User: How does this 74-residue minibinder sit on its target, a DUF924 domain-containing protein?

Target: MQAQDILNFWFDPNHRSLWFAKSDEFDAKIRESFADIHHQAAQAELWSWRQTPEGRLAEIIVLDQFSRNLYRDQAQAFAYDSLALALSQEAISLQLDAQLSPEQRSFLYMPFMHSESKQIHEFALKLFQRLGNEINLNFEKKHKVIIDRFGRYPHRNAILGRSSTADELEFLTQPNSSF

Starting design: MSEELKEILEEVVEELKKFAKKNYKIDYNSVMQIAEYFLYQHGINDLKSFDELLEMVEKYLKDNGDDDSLFSVF

Predicted starting complex, target first:
């Protein structure tokens, strides 16, 4: 399994719209094809992929995106977010994100949007501003508003076994409270 | 702009119909991201066009409420 196999799969025109759906069929494809590589990524065994910007992106997609497909509605979906974020931070510090397409860069930056850190969202705002897509920037702003208000994503509380505050419970009754 | 958004609306609706036929779960955030994706494919990334397209999608879904429960699982 090579890093390019991840990118070919994820950016396949037939798969791109499935990024936004909860598809048992798509989740099963990822499990059948990439469960073993996800296990290796979770153990940080794919460090040879970090020799190229594309390989770094592939590792980040496996950790940030495939975790959510493999462990939908489970705490483990979020268990690798910090590793994906650290890898994204390193790629950015080396200015390797500049060598990726805008669509690829949006996924390189996605671990920042998924963070429950106020400080990380300050950087996320700047990254998505630099991306040059008003709609994607607006998505980050919506995420940042939640983190600025609560310091976490309330819709993850049940999954993570975290007790919600009264303010969070009220927020969860609103139509745009989950992602 | 309006004509291009009508083409994009058709693409969004076609994709949503495919998801409904396959019984995929979609919510309003899914619809927003699908709309953004097809706008991006047409080189469009401003919020005005995005909001306009979303209104068109919402109107379509309301006018075609018997179109196989696009939101039946959300």
């Amino acid at each position: 399994m090579q890093a390019q196999d991840i990118l070919n799969f994820w950016f396949d025109p037939n798969h791109r719209s499935l990024w936004f759906a909860k598809s048992d069929e798509f989740d099963a494809k990822i499990r059948e094809s990439f469960a073993d590589i996800h296990h290796q990524a979770a153990q940080a065994e794919l460090w040879s992929w970090r020799q190229t910007p594309e390989g770094r992106l592939a590792e980040i997609i496996v950790l940030d995106q495939f975790s959510r497909n493999l462990y939908r509605d489970q705490a483990q979906a979020f268990a690798y977010d910090s590793l994906a974020l650290a890898l994204s931070q390193e790629a950015i510090s080396l200015q390797l994100d500049a060598q990726l397409s805008p669509e690829q860069r949006s996924f390189l930056y996605m671990p920042f949007m998924h963070s429950e850190s106020k400080q990380i969202h300050e950087f996320a705002l700047k990254l998505f501003q630099r991306l040059g897509n008003e709609i994607n920037l607006n998505f980050e702003k919506k995420h940042k508003v939640i983190i600025d208000r609560f310091g976490r994503y309330p819709h993850r509380n049940a999954i993570l076994g975290r007790s919600s505050t009264a303010d969070e419970l009220e927020f969860l009754t609103q139509p745009n409270s989950s992602f | 702009m309006s004509e291009e958004l009508k083409e994009i609306l058709e693409e969004v609706v076609e994709e949503l119909k495919k998801f409904a036929k396959k019984n995929y779960k979609i919510d309003y955030n899914s619809v927003m991201q699908i709309a953004e994706y097809f706008l991006y494919q047409h080189g469009i990334n401003d919020l005005k066009s995005f909001d306009e397209l979303l209104e068109m999608v919402e109107k379509y879904l309301k006018d075609n409420g018997d179109d196989d429960s696009l939101f039946s699982v959300f």

Reply: The binder's first helix and following loop lie against the target's stretch from Ser17 to Glu25. Its second helix crosses target Phe20 and Phe139, while the next loop and third helix meet target Gly132 through Phe139. All structures and changes in binding here are computed, not measured.

User: The opening round pairs F19L with Y24S. Binder Phe19 rests on target Ser17, Leu18 and Ala21; binder Tyr24 contacts target Leu18 and Ser23 and hydrogen-bonds to Glu25. What happens?

Reply: Predicted binding is about unchanged, so the starting design remains the current lead. Leu19 keeps only target Ala21 and Ser24 just grazes the target, suggesting neither ring is essential.

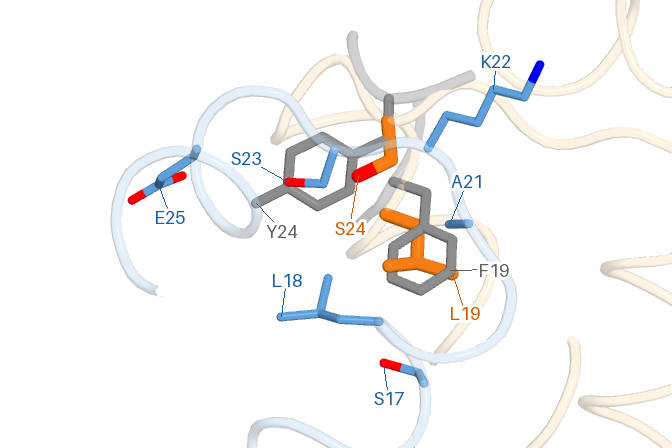
F19L and Y24S by target Ser17, Leu18, Ala21 and Ser23, with old side chains gray, new ones orange and target residues blue. Each close-up shows one of several predicted models, with close polar atoms joined by dashes; only those that persist from model to model count as bonds in the text.

User: And F19M alone, at that same first-helix position?

Reply: It is predicted to strengthen binding and becomes the current lead. Met19 touches only target Ser17, and binder Tyr24 and Tyr40 lose contacts with target Glu25 and Glu103, respectively. A flexible chain may fit more easily, but the contacts don't explain the gain.

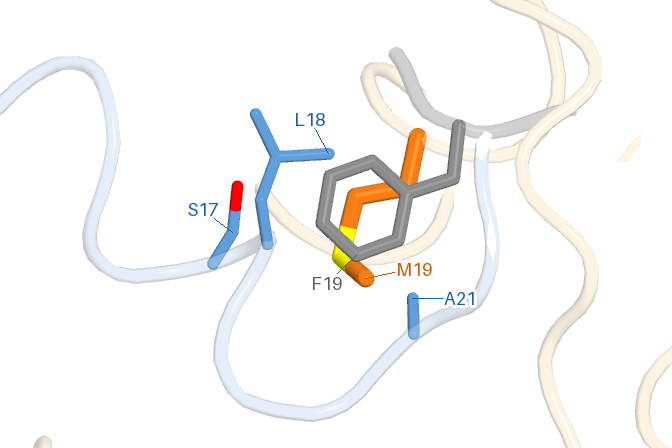
F19M beside target Ser17, Leu18 and Ala21.

User: What about E15D? Glu15, in the binder's first helix, both presses against and hydrogen-bonds to target Ser17.

Reply: The design is far less likely to bind, by the model, so Glu15 stays. Asp15 keeps the bond but loses the packing, and binder Tyr40 gains target Pro102. With charge unchanged, glutamate's extra reach probably matters.

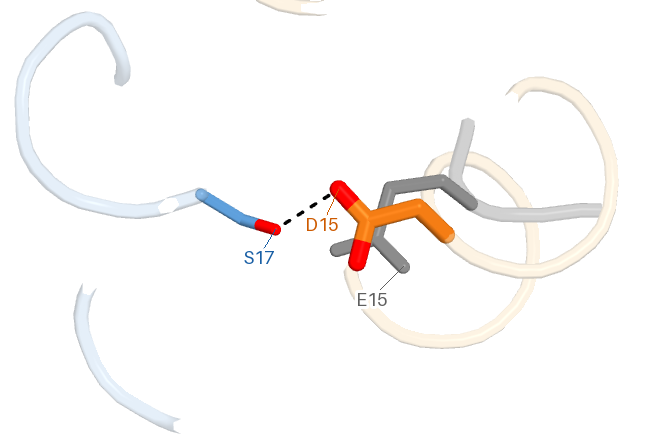
E15D beside target Ser17.

User: Next come I34F and L47K. Second-helix Ile34 leans on target Phe20. Third-helix Leu47 lies against target Glu134, Ile135 and Asn138, with a backbone hydrogen bond to Glu134.

Reply: The pair is predicted to weaken binding greatly and is dropped. No reliable bound arrangement emerges. Crowding by the ring or lysine's charge could be responsible.

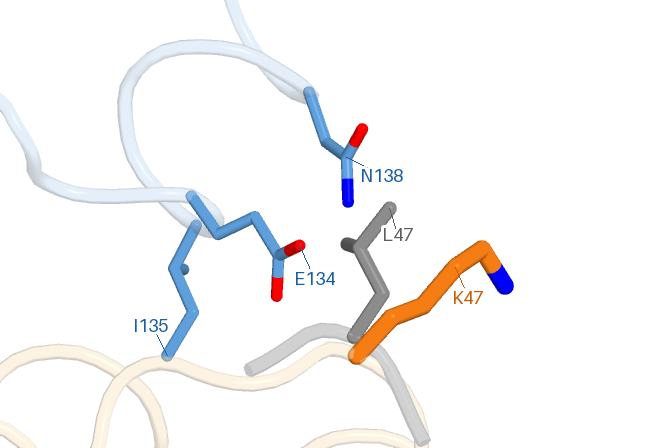
L47K near target Glu134, Ile135 and Asn138.

User: How about K25D with I26Q, in the binder's first loop? Lys25 touches target Lys22 and bonds to it backbone to backbone; Ile26 has no steady target contact in the current lead.

Reply: They are predicted to diminish binding sharply, leaving the binder's placement uncertain, and neither is kept. The loop's shape may be disturbed, though the edits can't be separated.

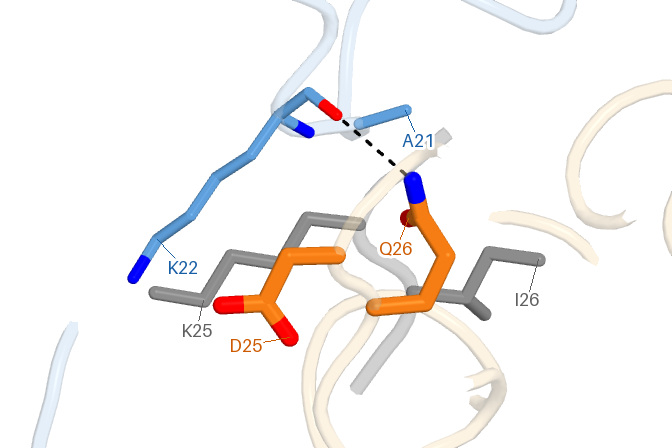
K25D and I26Q near target Ala21 and Lys22.

User: What if L47R alone replaces the leucine against target Glu134, Ile135 and Asn138?

Reply: By the model, binding is much less likely, with no dependable pose, so Leu47 stays. Despite the acidic target Glu134, this spot seems to prefer a compact hydrophobic group to a long positive one.

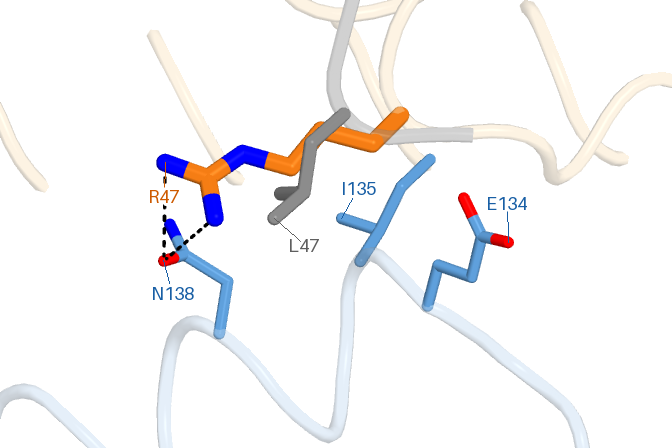
L47R near target Glu134, Ile135 and Asn138.

User: Now E36D and Y40W, in the second helix. Binder Glu36 hydrogen-bonds to target Asn133 and Asn136 and lies on Ile135 and Phe139. Binder Tyr40 only brushes target Pro102 and Asn133.

Reply: This round is predicted to weaken binding severely and is discarded. Trp40 spreads over target Pro102, Glu103, Ser106, Leu131 and Asn133, but Asp36 keeps only Ile135 and Asn136. Binder Asn45 loses its backbone bond to target Ile135, and binder Phe50 leaves target Phe139. The shorter acid or bulkier ring may shift the helix.

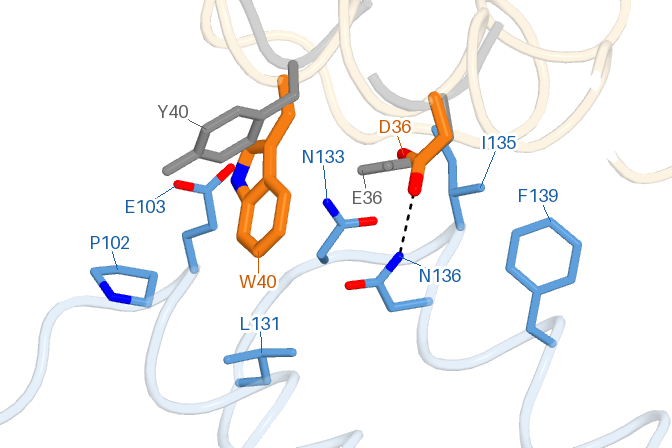
E36D and Y40W among target Pro102, Glu103, Asn133, Ile135, Asn136 and Phe139.

User: And M32E with Q33G? Both second-helix residues touch target Phe139, and binder Gln33 also meets target Phe20.

Reply: Together they are predicted to boost binding, and both join the current lead. Glu32 still contacts target Phe139 and adds a salt bridge to Lys142. Gly33 hardly reaches target Phe20, while binder Ile34 gains target Ser17. The charge pair or the freed space could be helping.

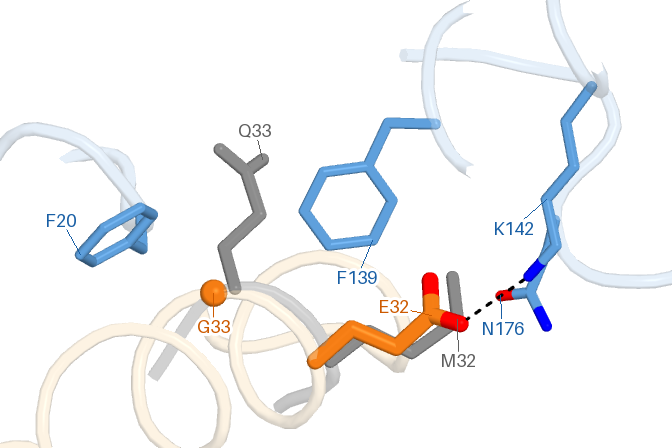
M32E and Q33G by target Phe20, Phe139 and Lys142.

User: What does M19P do, where the binder's methionine rests on target Ser17?

Reply: It is predicted to diminish binding drastically, with no trustworthy pose, so Met19 remains. Proline lacks the backbone hydrogen a helix needs and probably distorts this one.

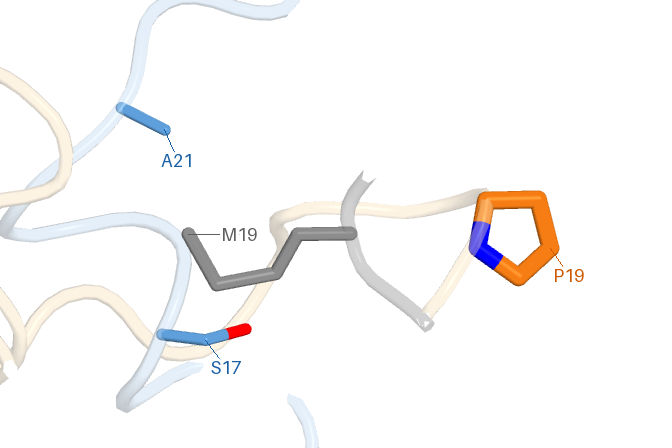
M19P, laid onto the earlier design's pose, near target Ser17 and Ala21.

User: Consider N29V with F50N. Second-helix Asn29 hydrogen-bonds to target Ser178's backbone and touches Phe179; third-helix Phe50 covers target Ile135 and Phe139.

Reply: The variant is much less likely to bind, by the model, and is set aside. Val29 keeps only target Phe179, and Asn50 only target Ile135. Binder Met19 also leaves target Ser17, and binder Glu36 loses its bond to target Asn133. Uncovering hydrophobic surface is a plausible cause, but valine may contribute.

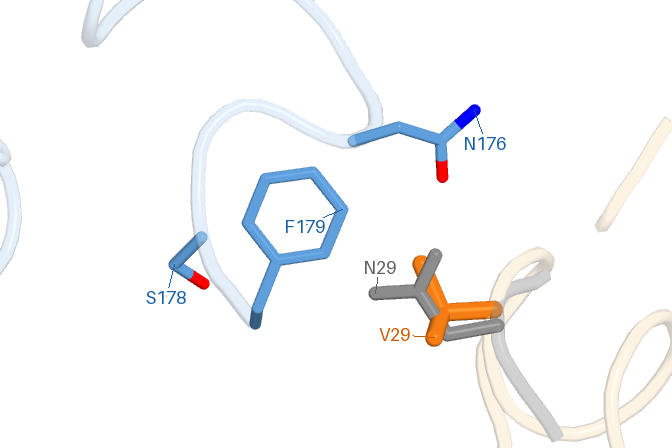
N29V near target Asn176, Ser178 and Phe179.

User: And N29Q alone, lengthening the amide by target Ser178 and Phe179?

Reply: Predicted binding holds about level, and the current lead keeps Asn29. Gln29 touches target Phe179 without bonding to Ser178, so that bond looks dispensable.

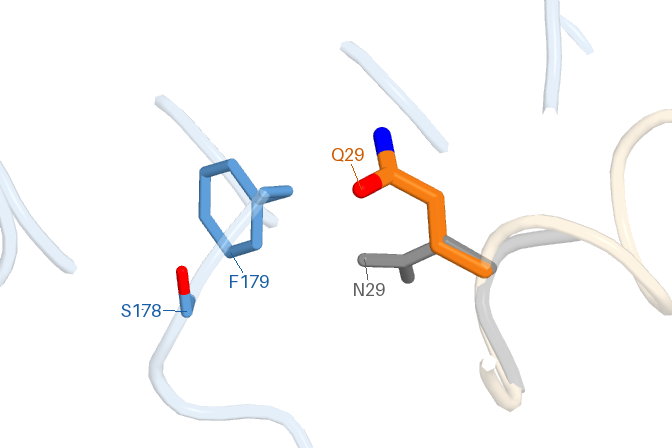
N29Q beside target Ser178 and Phe179.

User: What of D46M and F50E? The binder's loop residue Asp46 skims target Glu134 and Ile135, and its Phe50 sits on target Ile135 and Phe139.

Reply: They are predicted to weaken binding substantially, with no convincing docked arrangement, and are not retained. A charge on that hydrophobic patch is a likely cost, though Met46's share is unknown.

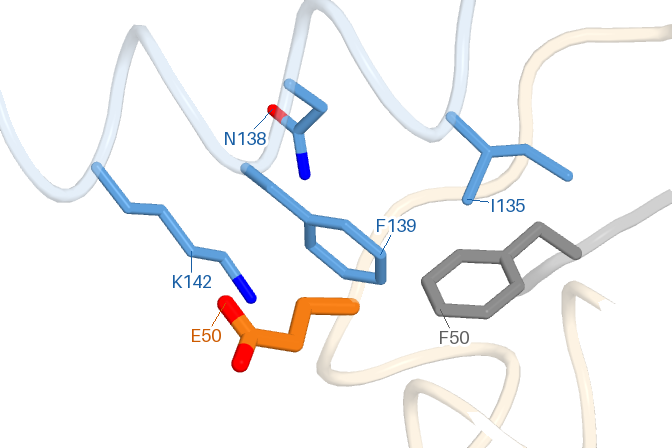
F50E, laid onto the earlier design's pose, near target Ile135, Asn138, Phe139 and Lys142.

User: How does Y24W fare? The binder's loop tyrosine now lies against target Leu18, Ala21 and Ser23.

Reply: The model finds it about as likely to bind, so Tyr24 stays. Trp24 keeps those neighbors and hydrogen-bonds to target Ser23. The site appears to accept a larger ring without rewarding it.

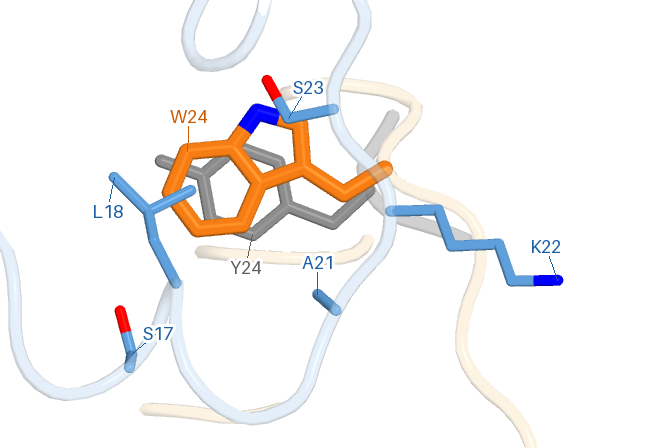
Y24W by target Leu18, Ala21 and Ser23.

User: And Y24L, at that site, with N45Q? The binder's loop residue Asn45 touches target Asn133, hydrogen-bonds to Gly132's backbone, and pairs backbones with Glu134 and Ile135.

Reply: Little change in binding is predicted, and neither is adopted. Leu24 keeps tyrosine's contacts. Gln45 loses only the bond to target Gly132, while binder Leu47 stops packing against target Glu134. The surviving backbone pairing may be what counts.

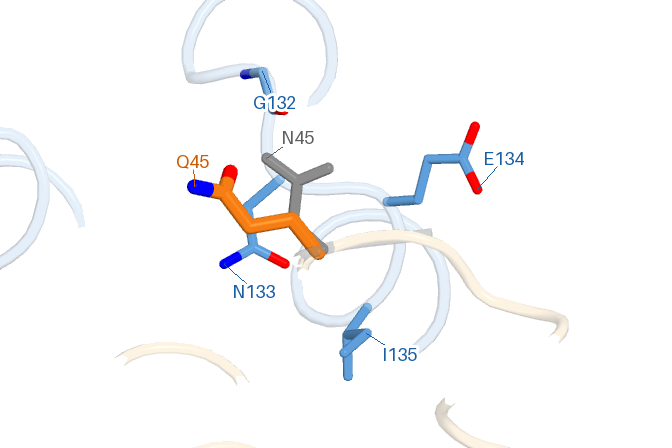
N45Q along target Gly132, Asn133, Glu134 and Ile135.

User: What about Y37L with N45T? Second-helix Tyr37 touches target Arg16, and binder Asn45 runs along target Gly132 to Ile135.

Reply: This design is more likely to bind, by the model, and becomes the current lead. Leu37 reaches target Arg16, Ser17 and Phe20; Thr45 loses only the bond to target Gly132. Binder Met19, Tyr24 and Tyr40 regain target Ala21, Glu25 and Glu103, respectively, while binder Ser30 and Ile34 stop packing on target Phe20 and Ser17. Leucine may nestle better, though threonine could also be responsible.

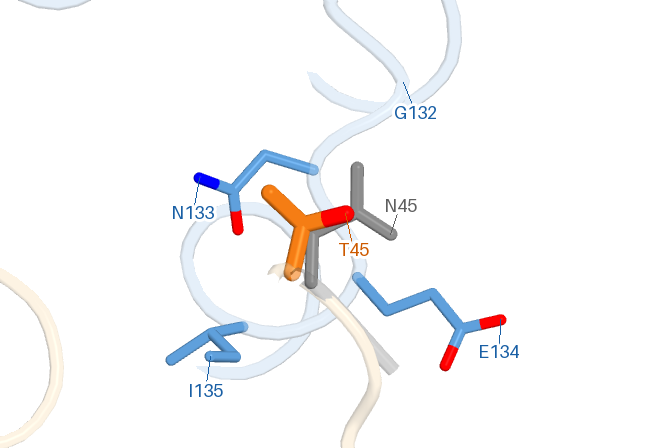
N45T along target Gly132, Asn133, Glu134 and Ile135.

User: And Y24H with K25E? Binder Tyr24 contacts target Leu18, Ala21 and Ser23 and bonds to Glu25; binder Lys25 touches and pairs backbones with target Lys22.

Reply: Predicted binding is roughly the same, so the current lead stands. His24 contacts target Leu18 and bonds to Ser23, and Glu25 keeps lysine's contacts. Binder Ser30 and Ile34 recover their packing, while Met19 loses target Ala21 and Leu37 loses target Ser17. Tolerating a charge reversal suggests position 25 works mainly through its backbone.

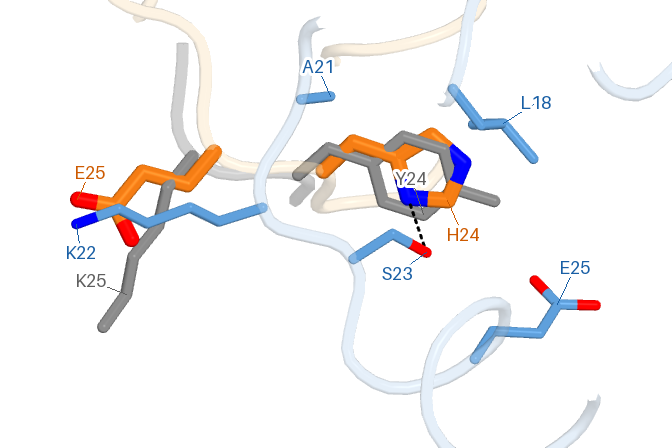
Y24H and K25E by target Leu18, Ala21, Lys22, Ser23 and Glu25.

User: Which design comes out best, and what does this target want?

Reply: The best carries F19M, M32E, Q33G, Y37L and N45T. By the model, it is far more likely to bind than the start, with a confidently predicted interface.

Final design: MSEELKEILEEVVEELKKMAKKNYKIDYNSVEGIAELFLYQHGITDLKSFDELLEMVEKYLKDNGDDDSLFSVF

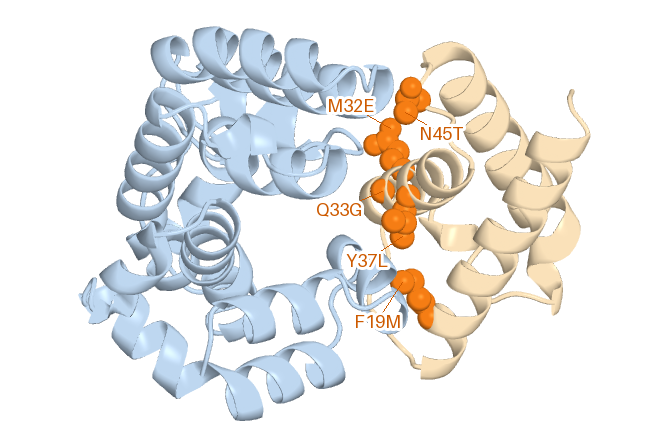
The final complex, with the target pale blue, the binder pale orange and side chains changed from the start as orange spheres.

The predictions favor a long acid at binder position 15 and methionine at 19, both against target Ser17. They favor hydrophobic Ile34 and Leu37 on target Phe20, Leu47 by target Glu134 and Asn138, and Phe50 over target Ile135 and Phe139. Binder Glu32 suits target Lys142, and binder Glu36 reaches target Asn133. Glu32 with Gly33, and Leu37 with Thr45, are supported only as pairs. Binder positions 25 and 45 supply backbone hydrogen bonds, while 24 accepts varied side chains.

The predictions argue against aspartate at binder position 15, proline at 19 and arginine at 47. Lysine at 47, polar residues at 50, and the pairs K25D with I26Q and E36D with Y40W also look risky, though none of those edits is tested alone.